# Shaping a nanobody against the N-glycosidase Npun_R5314

The starting design is a nanobody that sits against a mostly helical surface of Npun_R5314, an N-glycosidase from Nostoc punctiforme. All structures here are computed, so every effect on binding is a prediction rather than a measurement.

Target sequence: MTIYFYKVWQPYGCFSNFSPHGIHIQDTYWATVEHYYQAQKFVGSKDAAIIPLIHAAATPEEAAALGRCSTRQLRRDWDLVKTQIMREAVLKKFLTHADIREVLLKTGDELLVENSPTDSFWGCGANKAGLNHLGKTLMSVREEIRNLLSLTGIYE

Starting nanobody: QVQLQESGGGLVQPGGSLRLSCAASGFTFGYSVMSWVRQAPGEGREWVSFIYISIDYTYYADSVKGRFTIARDNVKNTLYLLMDSLKSDDTAVYYCAKIEFFPGGRVIIYWGQGTQVTVSS

This is the structural model for those sequences.
Amino acid sequence: MTIYFYKVWQPYGCFSNFSPHGIHIQDTYWATVEHYYQAQKFVGSKDAAIIPLIHAAATPEEAAALGRCSTRQLRRDWDLVKTQIMREAVLKKFLTHADIREVLLKTGDELLVENSPTDSFWGCGANKAGLNHLGKTLMSVREEIRNLLSLTGIYE
Amino acid sequence: QVQLQESGGGLVQPGGSLRLSCAASGFTFGYSVMSWVRQAPGEGREWVSFIYISIDYTYYADSVKGRFTIARDNVKNTLYLLMDSLKSDDTAVYYCAKIEFFPGGRVIIYWGQGTQVTVSS
């Protein structure tokens, strides 16, 4: 069975990077994975001054808009590191928040697909032929957390 | 080749403090999942604490939460366990461990030799 997710108010909306499940990374609190991901685009670039604005954005929609502005220079290695950056943030989110961790683990071995009509890298795209890297990331994180809990005997 | 060497164990009075060290080599320390595991006489191993070093996520067993701190030095490739407010129940051999996760659910654990901690009144 395939589980499709997209908007935060829909079933499995907690899988969205826009879900209000903040993470603490390198002594900084980020309101959503989306805030963190968009800010990371500019680490070490000449436009790094946008990072505080992205961090302070009131919504993940605003953070995404700031991060997608085409006039700003991304970090030179962005395409090389973006998948690893996403995975680290998603892992931290589900390690941090027990309630959504339970939702993720209860999906068993089901295929997870971000049903984004516009994003064919992270989601399935309009024709469902996209790479679904966010779904792949969630499934990889699900497997690692399941194994960690099984190994350590830790229960919540 | 993964190598883990613990040190810093010893005899301490209840309420005392101790710092364990684990010198690590043979792998990329900064991207590792590391743990302290203890085994009391006649008991199984207890996972005391772990850290995902690259994302600075730490976990503590309820039995040590608030008293123990896992820490690291990425320059020295050294893992630490700072133990405060020690109790007799903390008496155990403490092991440094590296946890490696692989696709398909395979997990490999590399163990150090252990260091004895004895809390005696």
């Amino acid at each position: 069975m395939t589980i499709y997710f997209y908007k935060v108010w829909q079933p499995y909306g907690c899988f969205s990077n826009f879900s209000p499940h903040g993470i603490h990374i390198q002594d900084t609190y980020w309101a959503t994975v989306e805030h963190y991901y968009q800010a990371q685009k500019f680490v070490g670039s000449k436009d790094a001054a946008i990072i505080p604005l992205i961090h302070a954005a009131a919504t993940p929609e605003e953070a995404a808009a700031l991060g997608r502005c085409s006039t700003r220079q991304l970090r030179r290695d962005w395409d090389l590191v973006k998948t690893q950056i996403m995975r680290e943030a998603v892992l931290k989110k589900f390690l941090t928040h027990a309630d959504i961790r339970e939702v993720l683990l209860k999906t068993g071995d089901e295929l997870l697909v971000e049903n984004s009509p516009t994003d064919s890298f992270w989601g399935c795209g309009a024709n469902k032929a996209g790479l679904n890297h966010l779904g792949k990331t969630l499934m990889s994180v699900r497997e690692e957390i399941r194994n960690l809990l099984s190994l350590t005997g830790i229960y919540e | 080749q993964v190598q883990l060497q613990e040190s810093g164990g010893g005899l301490v009075q209840p309420g005392g403090s101790l710092r364990l060290s684990c010198a690590a080599s043979g792998f990329t320390f900064g991207y590792s999942v590391m743990s302290w595991v203890r085994q009391a006489p006649g008991e199984g191993r207890e996972w005391v604490s772990f850290i995902y070093i690259s994302i600075d996520y730490t976990y503590y067993a309820d039995s040590v939460k608030g008293r123990f701190t896992i820490a690291r030095d990425n320059v020295k490739n050294t893992l630490y366990l700072l133990m405060d407010s020690l109790k007799s129940d903390d008496t155990a051999v403490y092991y440094c461990a590296k946890i490696e996760f692989f696709p398909g659910g395979r997990v490999i654990i590399y163990w150090g030799q252990g260091t004895q901690v004895t809390v005696s009144s």

Numbering runs sequentially along each chain, without an antibody scheme. In the binder's CDR2, Y52, I55 and Y57 cover target E88, L91, K92 and L95, with Y52 also reaching target E144 and L148. Binder F50 and Y59 meet target I154. In CDR3, F101 lies against target E144, N147 and L148, while the backbone of binder G104 and G105 hydrogen-bonds to target E143. Binder W47, I99 and I109 gather around target L151.

Each mutant is made from the incumbent, the best design so far. Mutations always refer to the binder.

## Y52E and Y59V

Problem: What follows when two CDR2 tyrosines are replaced through Y52E and Y59V?

Solution: The mutant is a far poorer predicted binder. Y52 touches target L91, L95, E144 and L148 and hydrogen-bonds to E144. Glutamate keeps only the L95 contact and brings a negative charge near E144, a likely penalty. V59 still meets target I154 and adds E156, though its own effect cannot be separated.

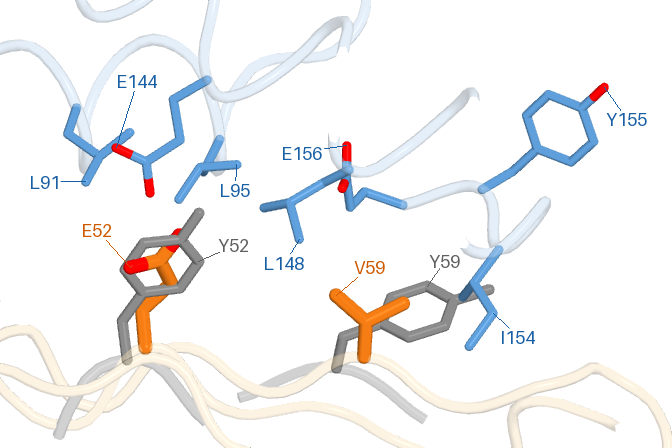
Y52E and Y59V near target L91, L95, E144, L148 and I154, with old side chains gray, new ones orange and target residues blue. Dashes in these pictures mark polar contacts in a single prediction; the text counts only contacts that most of the models share.

## G105S

Problem: How does G105S, which adds a small hydroxyl side chain to CDR3, fare?

Solution: Predicted binding is about the same, so the starting design stays. Serine keeps the backbone hydrogen bond to target E143 and adds one from its side chain. An extra bond may gain little when both partners could otherwise bond to water.

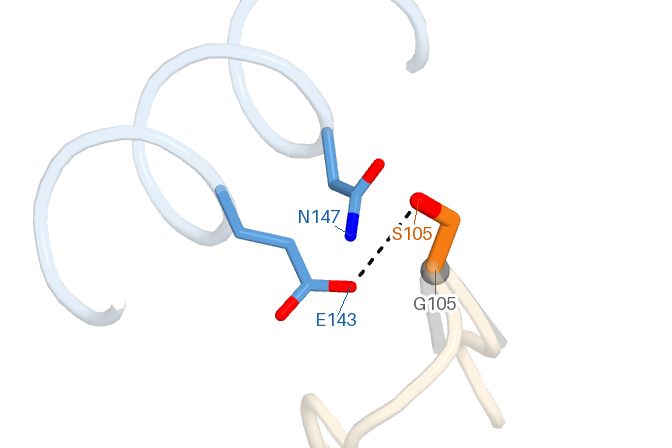
G105S beside target E143 and N147.

## Y31F, E100Q and V107L

Problem: Y31F in CDR1 joins E100Q and V107L in CDR3. What results?

Solution: This is a poorer predicted binder. Position 31 still grazes target E88, and position 100 has no lasting contact. L107 reaches target L151 as well as N147, but binder I99 loses L151, binder F101 loses N147, and binder G104 loses its bond to target E143. CDR3 may be unsettled, although no single mutation can be blamed.

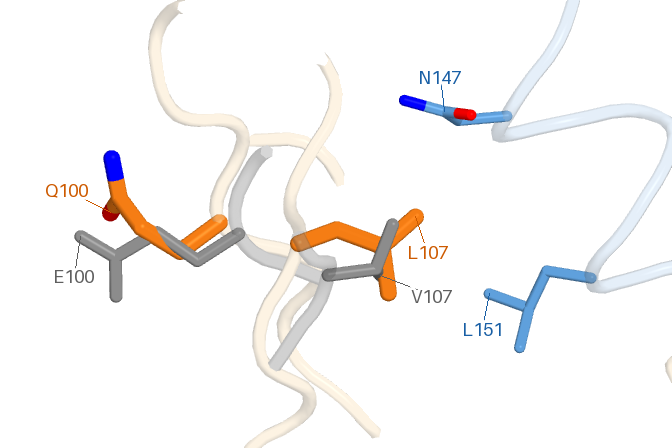
V107L and E100Q, with target N147 and L151.

## S32N, Y57F and V107I

Problem: What do S32N, Y57F and V107I, one in each CDR, do together?

Solution: They make a poorer predicted binder. F57 stays against target K92 and L95 but lacks the hydroxyl that bonded to the L95 backbone. I107 adds target L151 to its N147 contact, and position 32 stays off the interface. The lost bond is one possible cost, but the combination leaves the cause open.

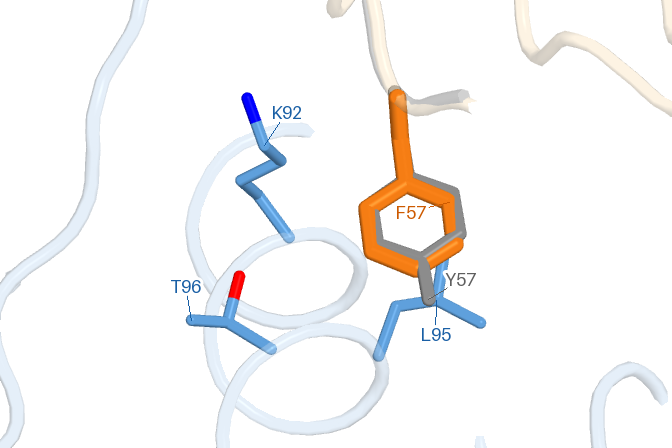
Y57F beside target K92, L95 and T96.

## I55Y, G104Y and V107F

Problem: I55Y, G104Y and V107F put aromatic rings into CDR2 and CDR3. How does the mutant compare?

Solution: It is a far poorer predicted binder and cannot be placed reliably on the target. In the incumbent, I55 fits against target E88, L91 and K92, G104 bonds to target E143, and V107 meets target N147. The rings may be too bulky for one or more of these sites.

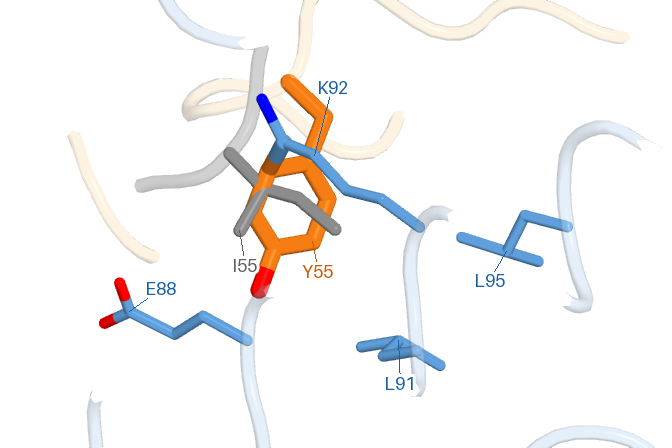
I55Y, with target E88, L91, K92 and L95.

## Y31D and F102L

Problem: What happens when Y31D and F102L remove rings from CDR1 and CDR3?

Solution: Predicted binding hardly moves, and neither mutation is kept. D31 gives up a faint touch on target E88, while L102 brushes target E143 where phenylalanine had no stable contact. Both positions appear peripheral.

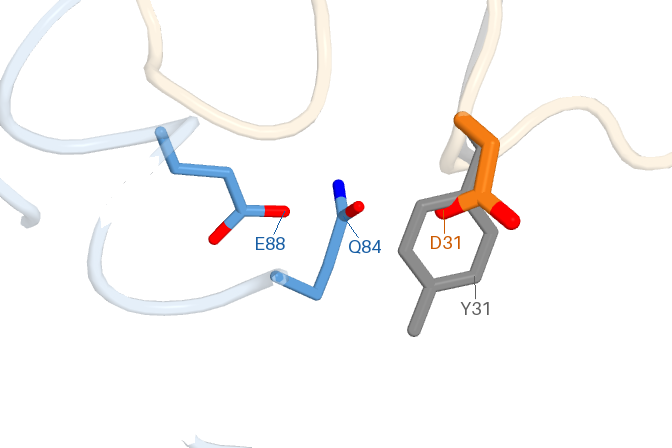
Y31D, with target Q84 and E88.

## I53W and Y57F

Problem: How does CDR2 respond to I53W combined with Y57F?

Solution: A far poorer predicted binder results. F57 again loses the bond to the target L95 backbone, and neither residue at 53 engages the target steadily. Neighbouring binder Y52, however, loses target L95 and L148. The large tryptophan may distort the loop, though it is not tested alone.

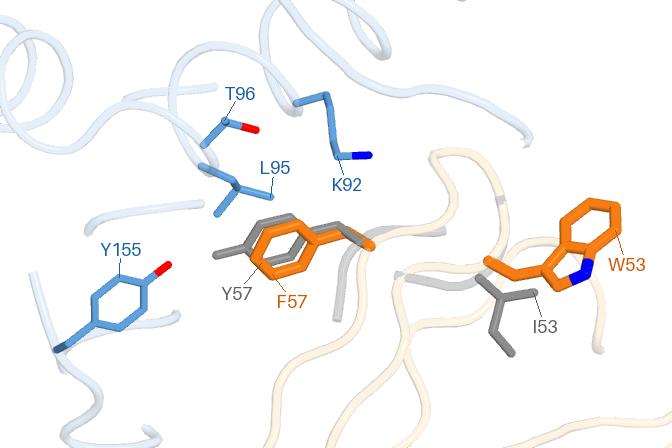
Y57F and I53W, with target K92, L95, T96 and Y155.

## Y31S

Problem: Y31S shrinks a CDR1 side chain. What is the effect?

Solution: The mutant is a comparable predicted binder, and the incumbent stands. The glancing contact with target E88 disappears, which suggests that it contributes little. Elsewhere, binder Y52 loses target L148 while binder Y57 and Y59 pick up target Y155.

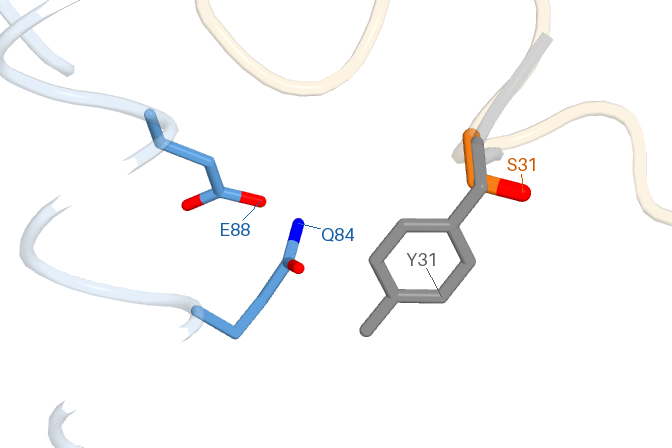
Y31S, with target Q84 and E88.

## F50I, Y57F and Y59W

Problem: F50I, Y57F and Y59W all alter CDR2 aromatics. Where does this leave the design?

Solution: It is a better predicted binder and becomes the incumbent, carrying all three mutations. I50 trades target L148 and I154 for T152. F57 retains target K92 and L95 without the hydrogen bond, and W59 lacks tyrosine's steady contact with target I154. These contacts do not explain the gain, but the hydroxyl at 57 is evidently dispensable here.

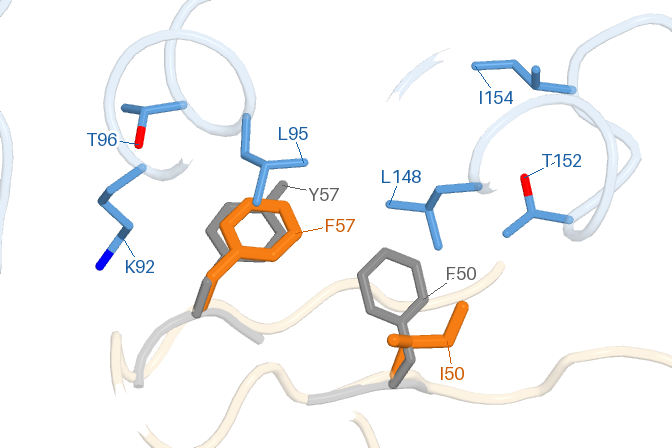
Y57F and F50I, with target K92, L95, L148, T152 and I154.

## E100L and V107K

Problem: E100L removes a negative charge from CDR3, and V107K adds a positive one. What follows?

Solution: Predicted binding stays about level, so neither is adopted. Position 100 still has no stable partner. K107 exchanges valine's contact with target N147 for one with L151 and a hydrogen bond to target S150. Gains elsewhere may be offset by losses, including the bond from binder G105 to target E143.

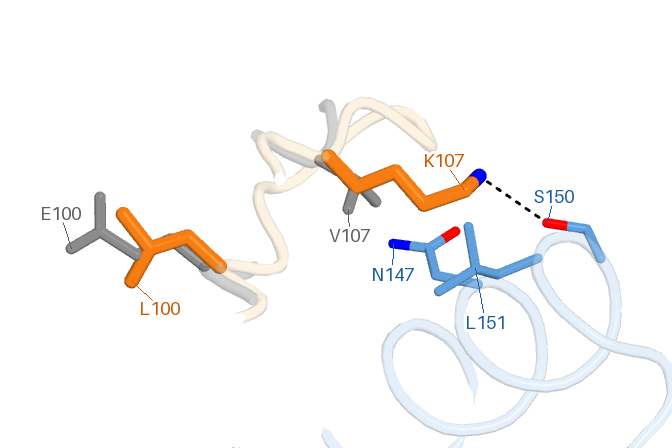
V107K and E100L, with target N147, S150 and L151.

## I50F and G105S

Problem: What comes of pairing the CDR2 reversion I50F with G105S in CDR3?

Solution: The pair gives a better predicted binder, and both are carried forward. F50 meets target L148 in place of T152, and S105 adds a side-chain hydrogen bond to target E143. Since G105S alone made little difference earlier, the ring against leucine is a plausible source of the gain, but that test used a different background.

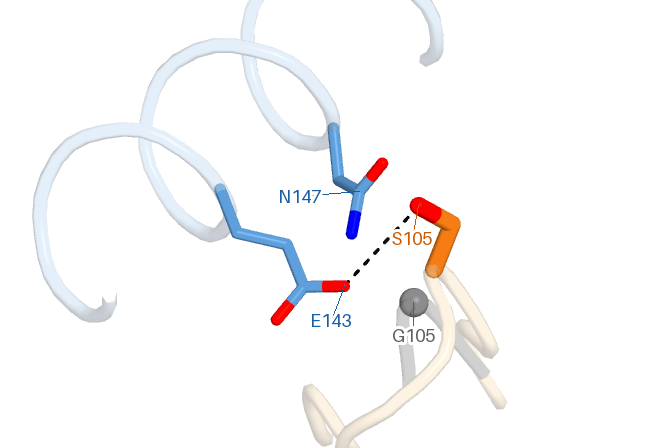
G105S next to target E143 and N147.

## Y31F and W59Y

Problem: How do the aromatic swaps Y31F in CDR1 and W59Y in CDR2 compare with the incumbent?

Solution: They leave predicted binding much as it was and are dropped. F31 skims target E88 as tyrosine did. W59 touches target I154 in this incumbent; Y59 does too, adding contact with target E156 and hydrogen bonds to the target backbone at Y155 and E156. Bonds to a possibly mobile chain end may be worth little.

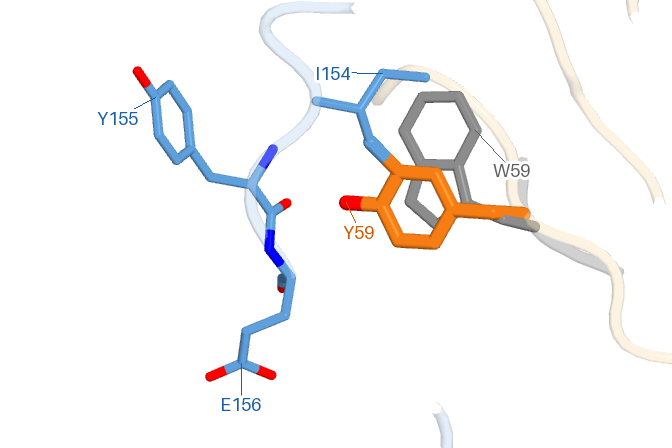
W59Y beside target I154, Y155 and E156.

## Y31F and F57Y

Problem: Y31F takes a hydroxyl from CDR1 while F57Y returns one to CDR2. What changes?

Solution: Predicted binding is essentially unchanged, and the incumbent remains. Position 31 stays at the fringe, near target E88. Y57 recovers the bond to the target L95 backbone, and either ring rests on target K92 and L95. The ring seems to matter more than its hydroxyl.

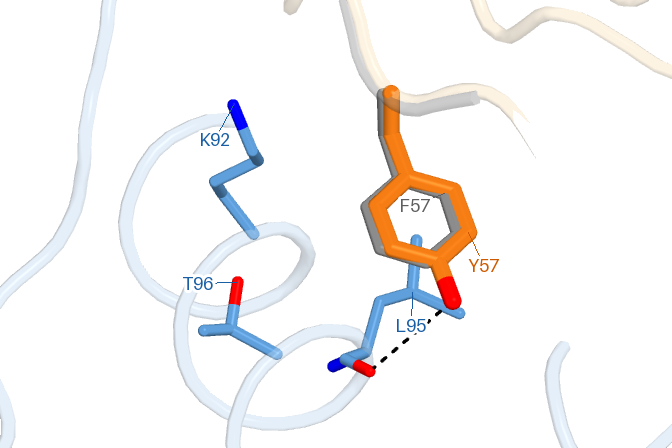
F57Y beside target K92, L95 and T96.

## Y52K, I55D and F57E

Problem: What happens when Y52K, I55D and F57E place charges along CDR2?

Solution: The design becomes a far poorer predicted binder, with no dependable binding position. The replaced residues together cover target L91, L95 and L148. Although target E144 and K92 offer opposite charges nearby, charged side chains probably cannot stand in for that hydrophobic cover.

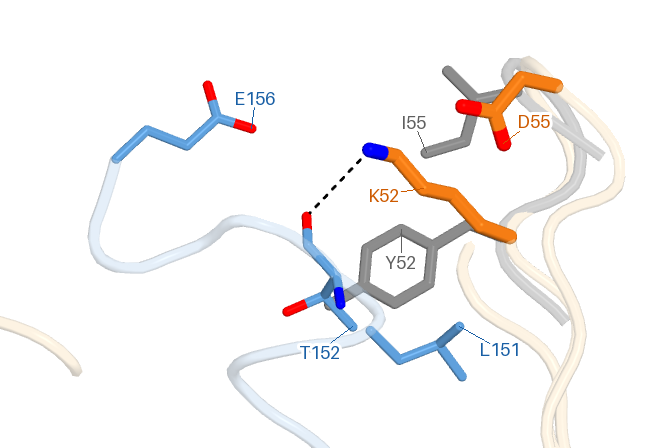
Y52K and I55D, with the old binder laid onto the new pose and target L151, T152 and E156 drawn.

## I55N and F101L

Problem: I55N makes a CDR2 residue polar, and F101L makes a CDR3 residue smaller. How do they fare?

Solution: Together they yield a far poorer predicted binder whose placement is uncertain. I55 had rested on target E88, L91 and K92, and F101 on target E144, N147 and L148. Both patches may be weakened, but the new contacts cannot be read reliably.

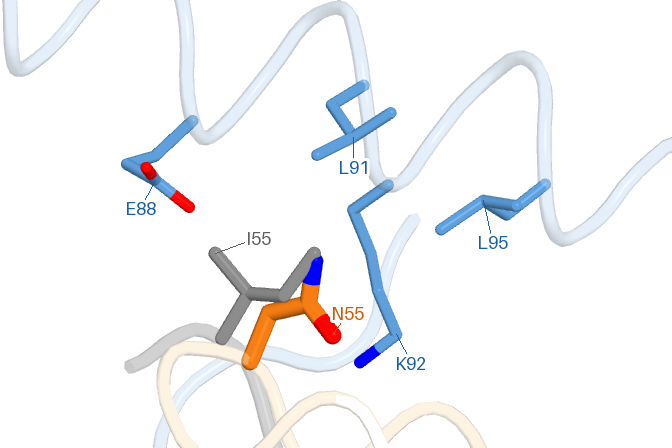
I55N, with target E88, L91, K92 and L95.

## I109V

Problem: I109V trims one carbon from a CDR3 side chain. What is the outcome?

Solution: The mutant is a better predicted binder and takes over as incumbent. Valine touches target L151 just as isoleucine did. The gain belongs to this mutation alone, yet the contacts do not reveal why; the smaller side chain may simply fit more easily.

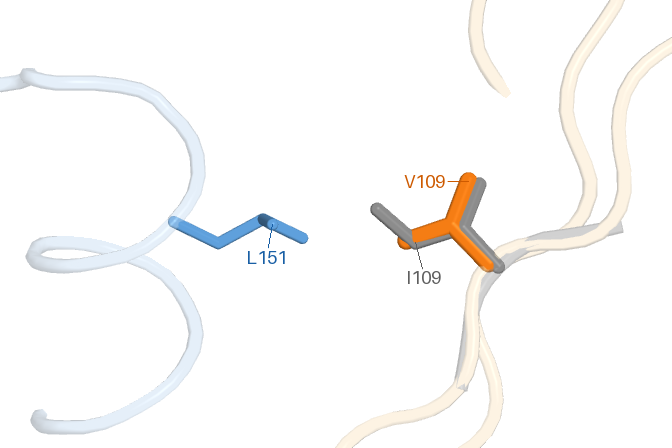
I109V beside target L151.

## F101S and S105T

Problem: What is the effect of F101S and S105T, both in CDR3?

Solution: This mutant is a far poorer predicted binder. Where F101 spanned target E144, N147 and L148, serine only grazes N147. T105 bonds to target E143 through its backbone, whereas S105 uses its side chain in the incumbent. Losing the broad ring is the likelier cause, though the two are not separated.

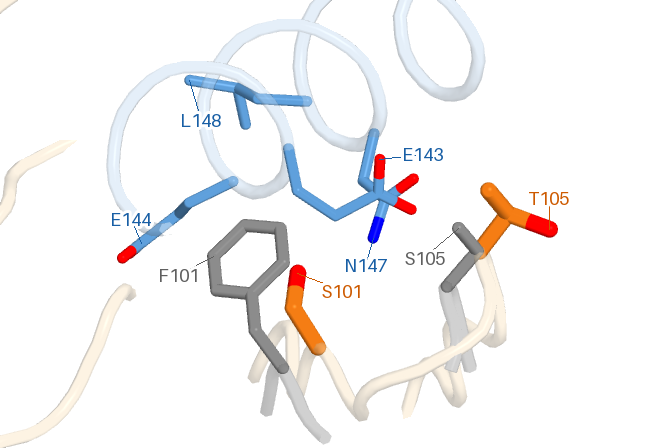
F101S and S105T, with target E143, E144, N147 and L148.

## F57D and S105H

Problem: How does the design respond to F57D in CDR2 with S105H in CDR3?

Solution: It ends up a far poorer predicted binder. D57 still meets target K92 and L95, and even forms a salt bridge with K92 and a hydrogen bond to target Y155. However, binder I55 loses its backbone bond to K92. H105 leans on target E143 and bonds through its backbone instead of its side chain. The new polar contacts may be a poor exchange for a ring beside leucine, though histidine could share the blame.

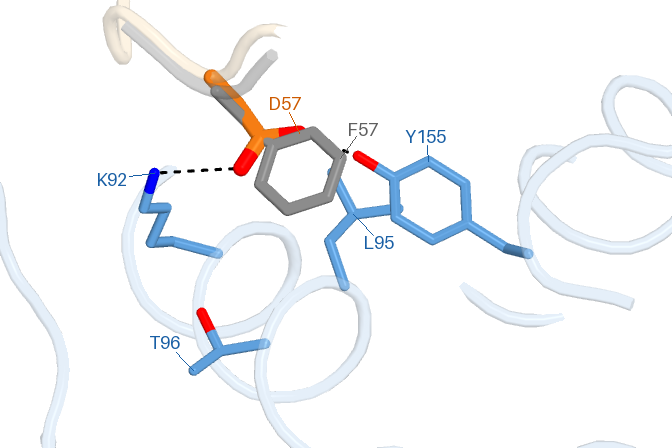
F57D beside target K92, L95, T96 and Y155.

## Y31H and I55N

Problem: What results from Y31H in CDR1 together with I55N in CDR2?

Solution: The result is a far poorer predicted binder. H31 only brushes target Q84 and E88. N55 keeps its contact and backbone bond with target K92 but loses target E88 and L91. Because position 31 tolerates several other residues, the loss of isoleucine's nonpolar surface is the probable cause.

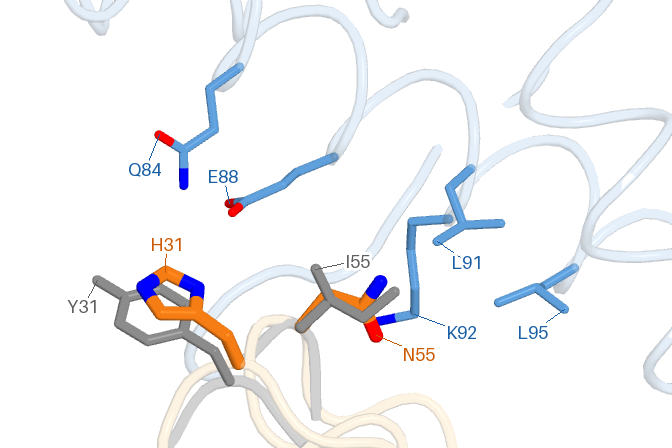
I55N and Y31H, with target Q84, E88, L91, K92 and L95.

## The final design and what the target wants

The best design overall carries Y57F, Y59W, G105S and I109V. It is a far better predicted binder than the start, with a confidently modelled interface.

Final nanobody: QVQLQESGGGLVQPGGSLRLSCAASGFTFGYSVMSWVRQAPGEGREWVSFIYISIDFTWYADSVKGRFTIARDNVKNTLYLLMDSLKSDDTAVYYCAKIEFFPGSRVIVYWGQGTQVTVSS

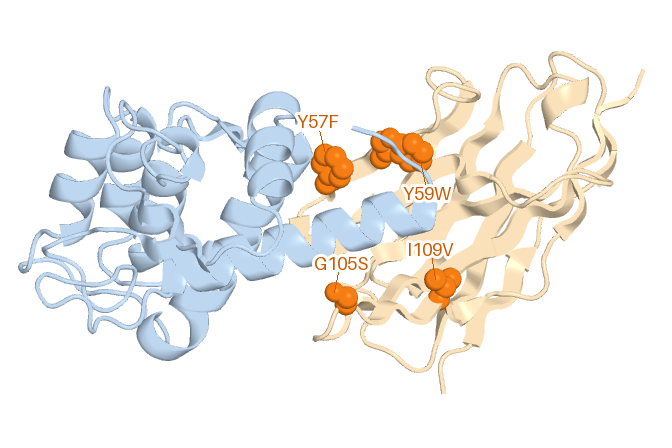
The final complex, with the target pale blue, the binder pale orange and the side chains that differ from the start as orange spheres.

The predictions favor hydrophobic cover over the target's helical leucines. In CDR2, that means tyrosine at 52, spanning target L91, L95 and L148 while bonding to E144, isoleucine at 55 against target L91, and an aromatic ring at 57 over target K92 and L95. Phenylalanines at binder 50 and 101 flank target L148. Binder W47, I99 and V109 surround target L151, and valine at 109 is the only gain traced to a single mutation.

At the edges, the predictions accept glycine or serine at binder 105 beside target E143, tryptophan or tyrosine at binder 59, and varied residues at binder 31. They disfavor designs with charged or small polar residues at binder 52, 55, 57 or 101, or with added bulk at 53, 55 or 104, although this evidence comes from combined mutations. Extra hydrogen bonds and salt bridges offer no dependable predicted gain, least of all when they cost nonpolar contact.